# Changing a nanobody against a Leucothrix DUF465 protein

The target, a DUF465 domain-containing protein from Leucothrix: MKLKKLIETADTLFNTEESDRNKRKKNIKKVLKKLRKQQSKLTESLSDNEIDSESRETIEKKLALTKMHRQNGVDILKEMKAESAESSAEESK

The starting nanobody, numbered sequentially along its chain: QVQLVESGGGLVQAGGSLRLSCTASGYTGYIYRMAWYRQAPGKERELVAAIFDTGNTEYADSVKGRFTISRDNTKNTVSLQMDSLKPEDTAVYYCNARAFGASGLYEYDFWGQGTQVTVSS

Co-folded model of the target and the binder:
């Protein structure tokens, strides 16, 4: 999957409400796995001393965008975990 | 609204030093690059130094070895240490931030108002 399409998919997934929490959680985890792979690929590209400064800046920008969306997905999973723990505590009372 | 607030400009003798500082406030998105540009009268604005969120830096050839850019990501603050200043460093220095919005859909390019640096011989 090209980075542009992966970013669009992540953005749509993170900003669209899904009533099935397990489906949403599964899809977020799937996208996060792809974002981690892209982050590693882009990081390796930056270690290439032969790339010119324009290409280096483009890679830096893509890496930053990847890291931002990865963090957004992580934050959503944290929020979902906190909500689930809160609901379980409420039900056991 | 994002504000870039610059400080540290002024008048200094050749061979002296100044430290510029710039803080981005009011921003909720992701700043991935901060930089200093400068513009002398009759010249185009030019990059002086840039730093990415990776810590990688870029410098104009004319300032290498004399200027050092650094970033405090916890405060979205960038600094430019300018040593061994020369009269040709006289310019208005502008802080710049490149960022994504909160959703990552939009890219933004923010500029400060500029701070005058004058190096007398």
């Amino acid at each position: 999957m090209k980075l542009k399409k992966l970013i669009e998919t992540a953005d749509t997934l993170f900003n669209t409400e899904e009533s099935d929490r397990n489906k949403r959680k599964k899809n977020i985890k799937k996208v996060l796995k792809k974002l981690r792979k892209q982050q590693s690929k882009l990081t390796e590209s930056l270690s290439d001393n032969e790339i010119d400064s324009e290409s280096r800046e483009t890679i830096e920008k893509k890496l930053a965008l990847t890291k931002m969306h990865r963090q957004n997905g992580v934050d959503i999973l944290k929020e979902m975990k906190a909500e689930s723990a809160e609901s379980s505590a409420e039900e056991s009372k | 609204q994002v504000q870039l607030v610059e400080s540290g400009g002024g008048l200094v003798q050749a061979g002296g030093s100044l430290r510029l500082s710039c803080t981005a406030s009011g921003y909720t998105g992701y700043i991935y690059r901060m930089a200093w540009y400068r513009q002398a009268p009759g010249k185009e604005r030019e990059l002086v130094a840039a730093i990415f969120d990776t810590g990688n830096t870029e410098y104009a050839d004319s300032v290498k070895g004399r200027f050092t850019i650094s970033r405090d990501n916890t405060k979205n603050t960038v600094s430019l240490q300018m040593d061994s200043l020369k009269p040709e460093d006289t310019a208005v220095y502008y802080c710049n931030a490149r960022a994504f919005g909160a959703s990552g859909l939009y890219e933004y390019d923010f500029w400060g108002q500029g701070t005058q640096v004058t190096v007398s011989s």

Every structure and every shift in binding described here comes from computation, not experiment.

## Tyr32→Asp + Phe52→Trp

What happens with an acid in the nanobody's CDR1 loop and a larger ring in CDR2? The mutant ranks far worse than the starting design, which remains the template, the best design so far. Tyr32 lies against the target's Lys61 and Ala64, and Phe52 against its Glu57 and Glu60. The mutant has no reliable pose, so its contacts cannot show which change is responsible.

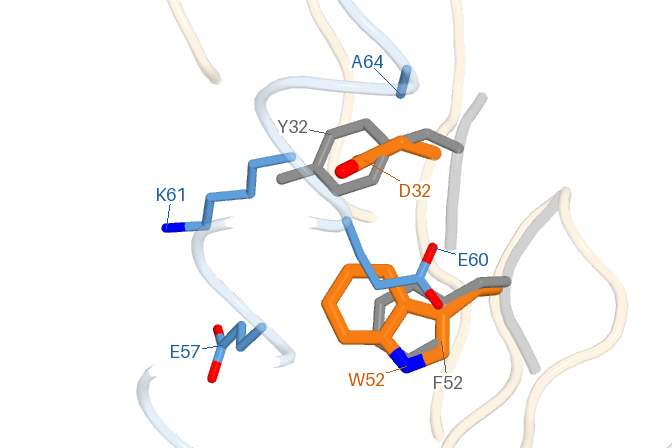
Tyr32→Asp and Phe52→Trp by target Glu57, Glu60, Lys61 and Ala64, with old side chains gray, new ones orange and target residues blue. Dashes in these pictures mark polar contacts in a single prediction; some don't hold up in repeat predictions, and the text doesn't count them.

## Tyr32→Lys + Phe100→Gly

How about lysine in CDR1 and glycine in CDR3? The pair is predicted to weaken binding, and no dependable pose emerges. Phe100 normally covers the target's Lys61, Ala64 and Leu65. Glycine has no side chain to do that, and Lys32 may be repelled by target Lys61.

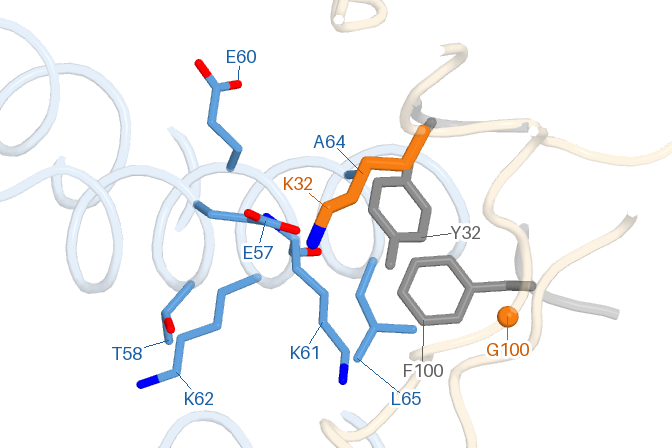
Tyr32→Lys and Phe100→Gly, overlaid on the template's pose, near target Lys61, Ala64 and Leu65.

## Asn56→Met + Phe100→Ile

What do two aliphatic side chains do in CDR2 and CDR3? The ranking hardly moves, and the template stays. Met56 trades a hydrogen bond to target Glu60 for packing against target Arg56, while Ile100 keeps Lys61 and Leu65 but loses Ala64. The pose shifts, giving new hydrogen bonds from binder Tyr32 to target Glu57 and from binder Ala102's backbone to target His69. Gains and losses may roughly cancel.

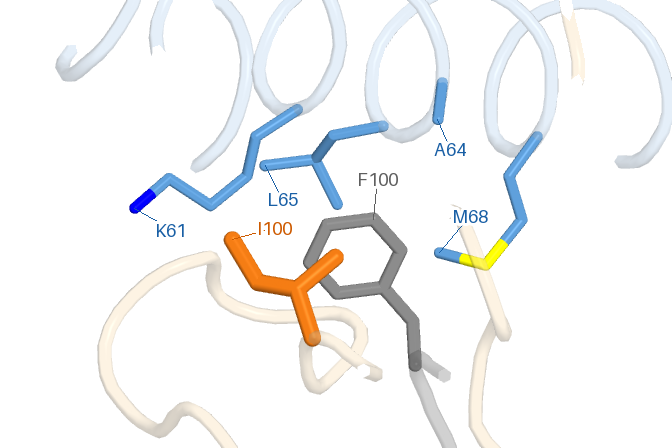
Phe100→Ile beside target Lys61, Ala64, Leu65 and Met68.

## Phe52→Pro + Leu105→Tyr

What follows from proline in CDR2 and tyrosine in CDR3? The modelled interaction gets much weaker, and the binder cannot be placed with confidence. Leu105 only grazes target Asp11, so the likelier cost is at 52, where proline removes the ring lying on target Glu57 and Glu60 and constrains the backbone.

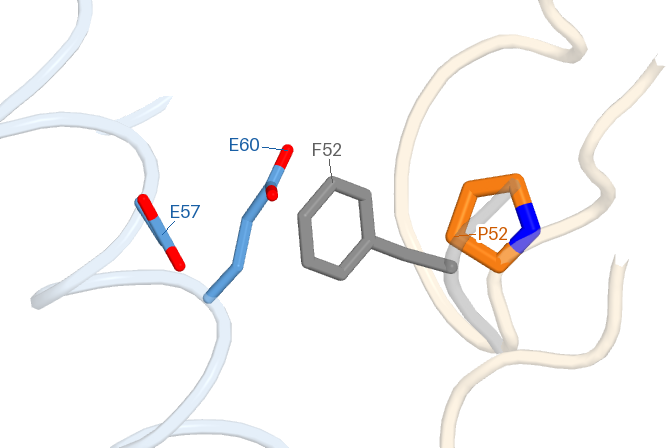
Phe52→Pro beside target Glu57 and Glu60.

## Phe52→Tyr + Glu58→Met

Does it matter if CDR2 gains a hydroxyl and loses an acid? This mutant performs about like the template in silico and is not kept. Tyr52 preserves the ring's packing and adds a hydrogen bond to target Glu57. Met58 removes a negative charge near that same glutamate and just brushes target Ser53. Both look helpful, so the contacts leave the tie unexplained.

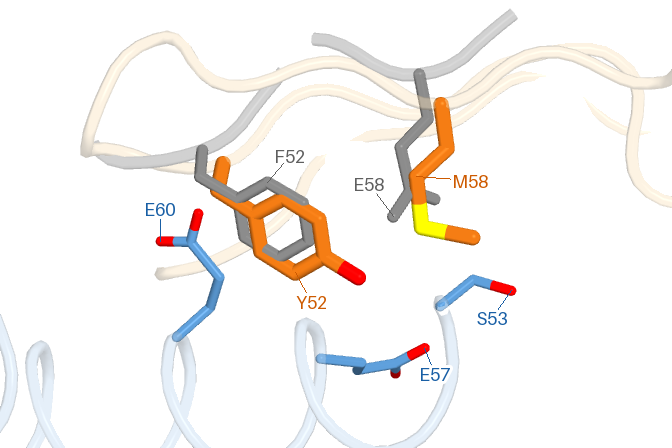
Phe52→Tyr and Glu58→Met with target Ser53, Glu57 and Glu60.

## Phe52→Trp + Ala102→Pro

How does tryptophan at 52 fare alongside proline in CDR3? The mutant ranks better and becomes the template. Trp52 rests on target Glu57 and Glu60 as phenylalanine did, and Pro102, like alanine, only skims target Met68 and Asn72. A broader ring or a stiffer loop could account for the gain. Since Trp52 is accommodated here, Asp32 becomes the main suspect in the first mutant.

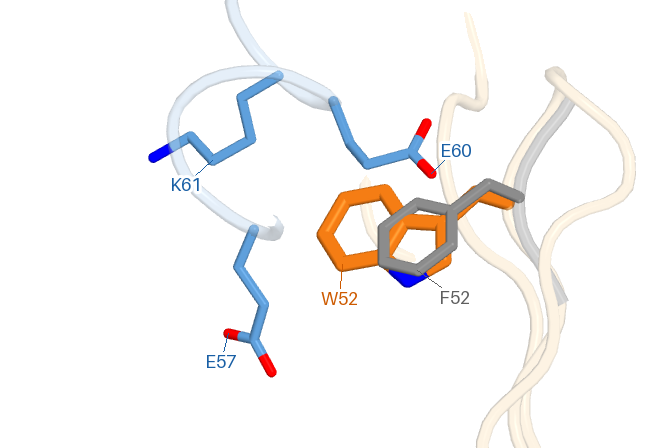
Phe52→Trp against target Glu57, Glu60 and Lys61.

## Tyr30→Lys + Glu58→Tyr

What if CDR1 gives up a tyrosine and CDR2 acquires one? The result underperforms the template in silico. Tyr30 spans target Ala64 and Met68, whereas Lys30 reaches only Met68, and Tyr58 makes no lasting contact. Binder Asp53 also loses its salt bridge to target Lys67. These losses apparently outweigh Trp52's new contacts with target Arg56 and Glu57.

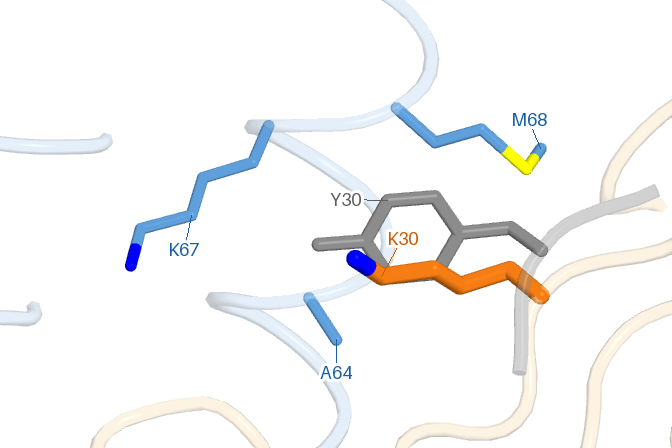
Tyr30→Lys near target Ala64, Lys67 and Met68.

## Trp52→Lys + Phe100→Tyr

What comes of lysine at 52 with a hydroxyl on the ring at 100? Binding is predicted to weaken sharply, with no trustworthy pose. Lysine might seem suited to target Glu57 and Glu60, but it lacks a ring's flat packing surface. Tyr100 also brings a polar group to the nonpolar patch of target Ala64, Leu65 and Met68. Either could be costly.

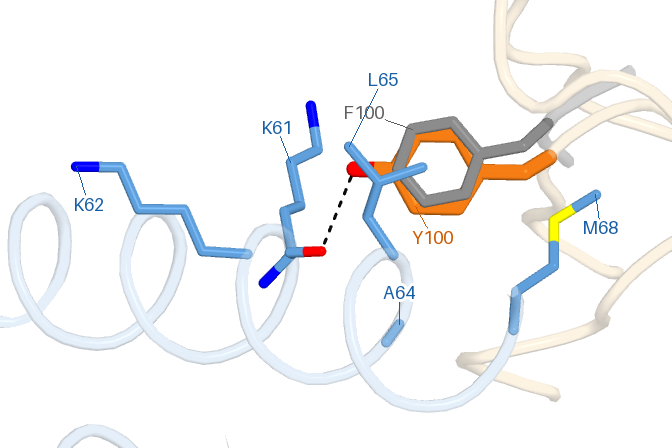
Phe100→Tyr near target Lys61, Ala64, Leu65 and Met68.

## Tyr32→Leu + Thr54→Arg

Where do leucine in CDR1 and arginine in CDR2 leave the design? It ranks far worse and lacks a convincing pose. Leucine may cover target Lys61 and Ala64 less well than a ring. Thr54 hydrogen-bonds to target Glu60 at close range, where arginine may be too long despite its complementary charge.

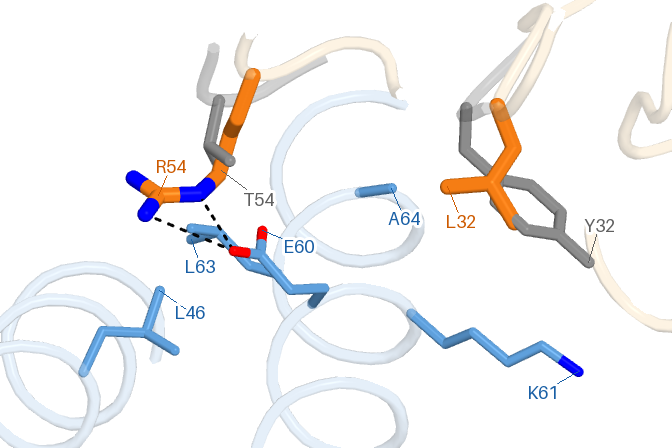
Tyr32→Leu and Thr54→Arg among target Glu60, Lys61, Leu63 and Ala64.

## Phe100→His + Gly104→Leu

How does CDR3 respond to histidine and leucine? The modelled interaction becomes far weaker, and the pose is uncertain. Histidine is more polar than phenylalanine, probably a poorer match for target Leu65 and Met68. Gly104 sits at the fringe of target Leu65, Met68 and His69, where a bulky side chain could crowd the interface or distort the loop.

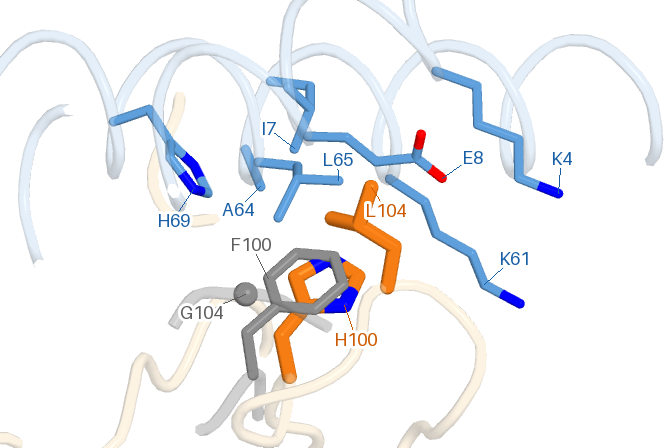
Phe100→His and Gly104→Leu near target Lys61, Ala64, Leu65 and His69.

## Phe100→Ser + Glu107→Lys

What about a small polar residue and a charge reversal, both in CDR3? The mutant underperforms badly in silico, with no settled pose. Serine offers little to cover the target's nonpolar patch. Glu107 forms a salt bridge with target Lys61, so lysine there would be expected to turn attraction into repulsion.

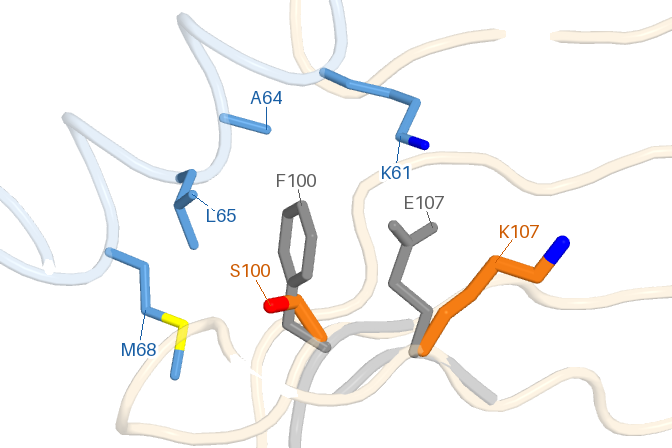
Phe100→Ser and Glu107→Lys, superimposed on the template's pose, with target Lys61, Ala64, Leu65 and Met68.

## Thr57→Pro + Leu105→Lys

What is the effect of proline in CDR2 and lysine in CDR3? Together they are predicted to strengthen binding, and both enter the template. Neither new residue touches the target consistently, and Leu105's faint contact with target Asp11 disappears. The contacts offer no explanation, though proline might steady CDR2 and lysine suits a solvent-exposed position.

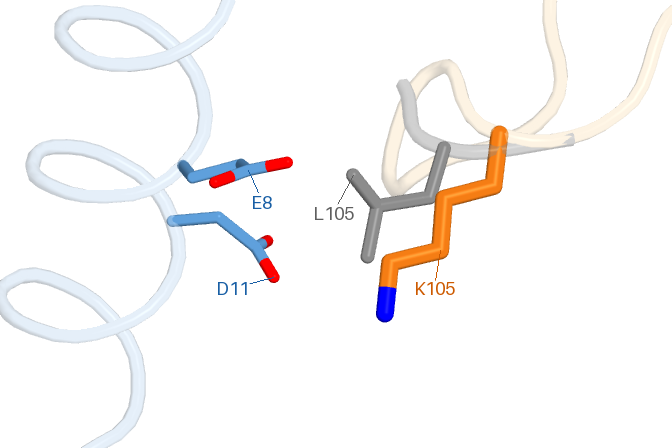
Leu105→Lys with target Glu8 and Asp11.

## Tyr32→Asn + Asp53→Gln

How do two neutral amides fare in CDR1 and CDR2? They rank far worse than the template. Asn32 still meets target Ala64 but no longer reaches Lys61. Gln53 reduces the salt bridge with target Lys67 to a hydrogen bond, and binder Arg98 now lies near the like-charged target Lys61. Lost packing and lost charge pairing plausibly add up.

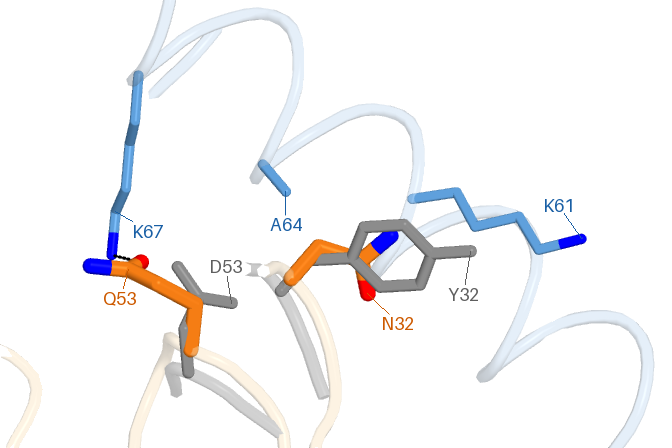
Tyr32→Asn and Asp53→Gln beside target Lys61, Ala64 and Lys67.

## Tyr32→Phe + Thr54→Ser

What if position 32 sheds a hydroxyl and position 54 a methyl? The modelled interaction gets stronger, making this the new template. Phe32 keeps the packing on target Lys61 and Ala64. Ser54 keeps the hydrogen bond to target Glu60 but gives up packing on Glu60 and Leu63.

Nearby, binder Phe100 gains contact with target Met68, and binder Asp53 no longer sits close to the like-charged Glu60, although binder Arg98 approaches Lys61. The benefit may lie in this resettling, and neither change can be credited alone.

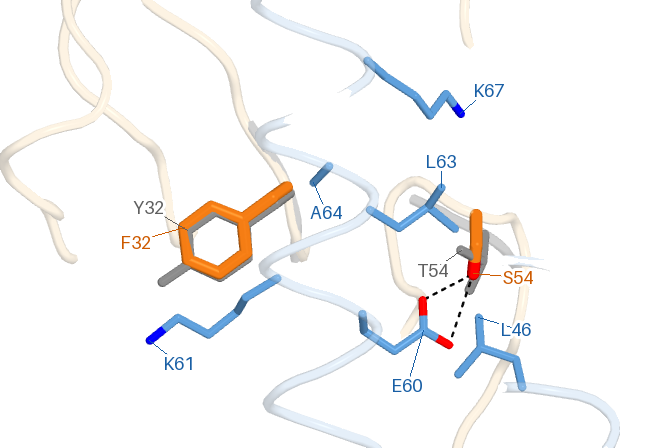
Tyr32→Phe and Thr54→Ser with target Glu60, Lys61, Leu63 and Ala64.

## Asp53→Ser + Ser54→Asp

Does the order of these CDR2 neighbors matter? The swap ranks worse. Ser53 loses the salt bridge and backbone hydrogen bond to target Lys67. Asp54 touches target Leu63, but replaces a hydrogen bond to Glu60 with a like-charge encounter. The acid seems better placed facing the target's lysine than its glutamate.

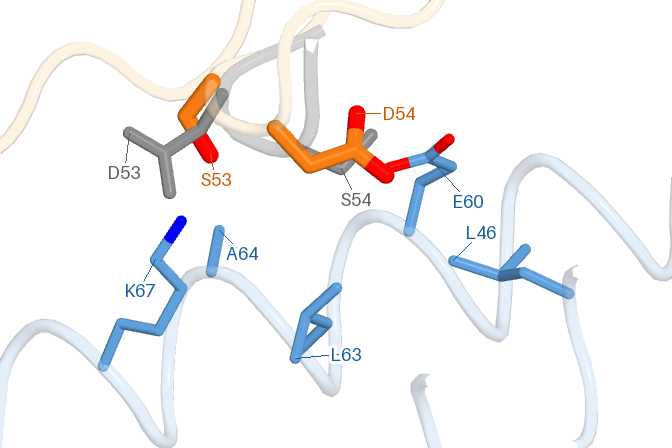
Asp53→Ser and Ser54→Asp near target Glu60, Leu63, Ala64 and Lys67.

## Arg98→Asn + Phe100→Pro

What do asparagine and proline bring to CDR3? They are predicted to weaken binding greatly. Asn98 escapes the like charge of target Lys61 but forfeits the salt bridge to target Glu57. Pro100 holds target Leu65 and Met68 while losing Lys61 and Ala64. A new hydrogen bond from binder Ser103 to target Asp11 appears to be little compensation.

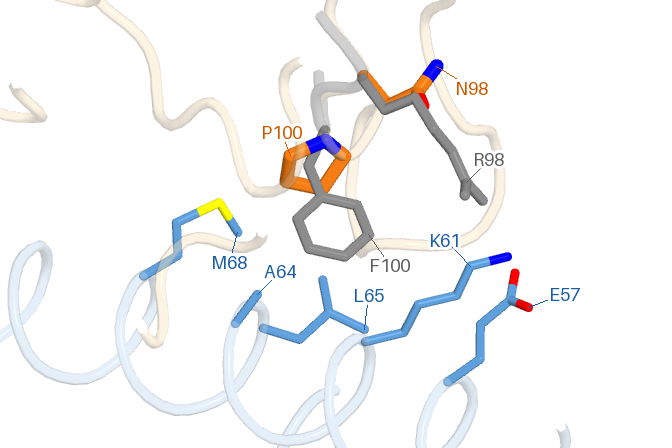
Arg98→Asn and Phe100→Pro with target Glu57, Lys61, Ala64, Leu65 and Met68.

## Trp52→Lys + Phe100→Val

How does lysine at 52 do when paired with valine at 100? The mutant falls far below the template in silico and has no reliable pose. It removes Trp52's ring from target Glu57, Glu60 and Lys61, and Phe100's from Lys61, Ala64, Leu65 and Met68. Valine is nonpolar but may be too short to fill in.

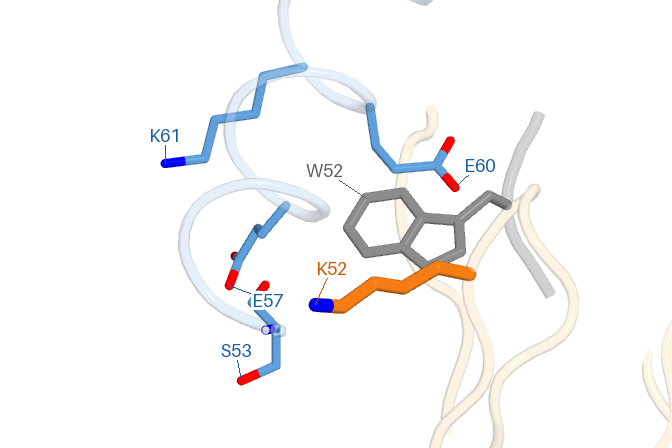
Trp52→Lys near target Ser53, Glu57, Glu60 and Lys61.

## Asp53→Glu + Ser54→Glu

What happens with two adjacent glutamates in CDR2? The modelled interaction gets weaker. Both form salt bridges with target Lys67 and backbone hydrogen bonds with Glu60, and Glu54 reaches target Leu46 and Leu63. However, binder Trp52 loses target Lys61, Phe100 loses Met68, and Asn56 trades its hydrogen bond with Glu60 for a backbone one with target Arg56. The longer side chains seem to gain local contacts at the expense of the wider fit.

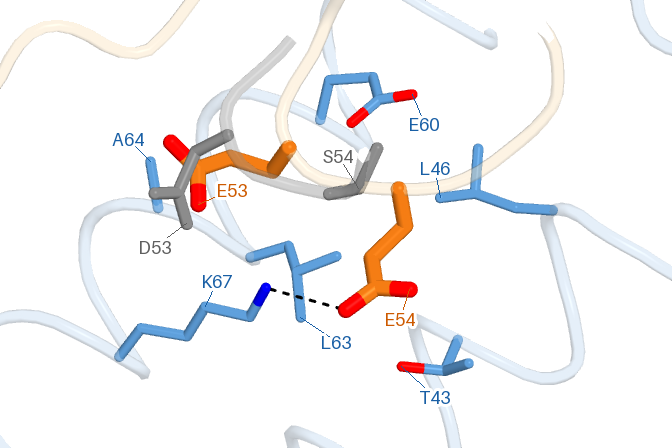
Asp53→Glu and Ser54→Glu among target Leu46, Glu60, Leu63 and Lys67.

## Asp53→Tyr + Ser103→Thr

What about a ring in CDR2 and an extra methyl in CDR3? The mutant ranks worse, so the template stands. Tyr53 lies on target Ala64, Lys67 and Met68 but cannot form the salt bridge, and Thr103 rests against target Asp11. Binder Tyr30, Phe32 and Phe100 all lose Ala64, suggesting that the new ring displaces them. New hydrogen bonds to target His69 and Asn72 apparently do not make up for this.

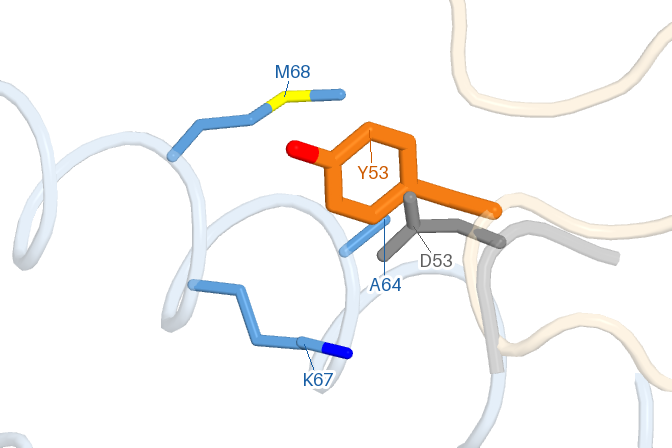
Asp53→Tyr beside target Ala64, Lys67 and Met68.

## The resulting design

The best design carries Tyr32→Phe + Phe52→Trp + Thr54→Ser + Thr57→Pro + Ala102→Pro + Leu105→Lys. It ranks far better than the start, and its predicted interface is moderately confident.

Its sequence is: QVQLVESGGGLVQAGGSLRLSCTASGYTGYIFRMAWYRQAPGKERELVAAIWDSGNPEYADSVKGRFTISRDNTKNTVSLQMDSLKPEDTAVYYCNARAFGPSGKYEYDFWGQGTQVTVSS

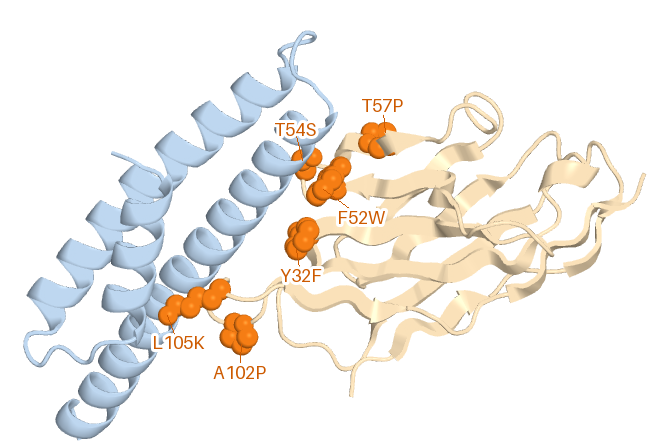
The final complex, with the target pale blue, the binder pale orange and side chains that differ from the start as orange spheres.

## What this target wants from a binder

The predictions favor aromatic cover over the target's helical surface from Glu57 to Met68. Binder Tyr30, Phe32 and Phe100 gather around target Ala64, reaching Lys61, Leu65 and Met68 between them, while Trp52 lies across Glu57, Glu60 and Lys61. Tyrosine at 52 and isoleucine at 100 each appear tolerable.

Around these rings, the models favor matched charges: binder Asp53 with target Lys67, Arg98 with Glu57, and Glu107 with Lys61. Target Glu60 is suited by small, neutral hydrogen-bond donors such as binder Ser54 and Asn56. Prolines at binder 57 and 102 and lysine at 105 accompany gains while making little or no contact.

The predictions disfavor removing the rings at binder 30, 32 or 52, putting small or polar residues at 100, replacing Asp53, charging position 54, and breaking the salt bridges. Because every change is tested in a pair, these preferences are inferences from recurring patterns.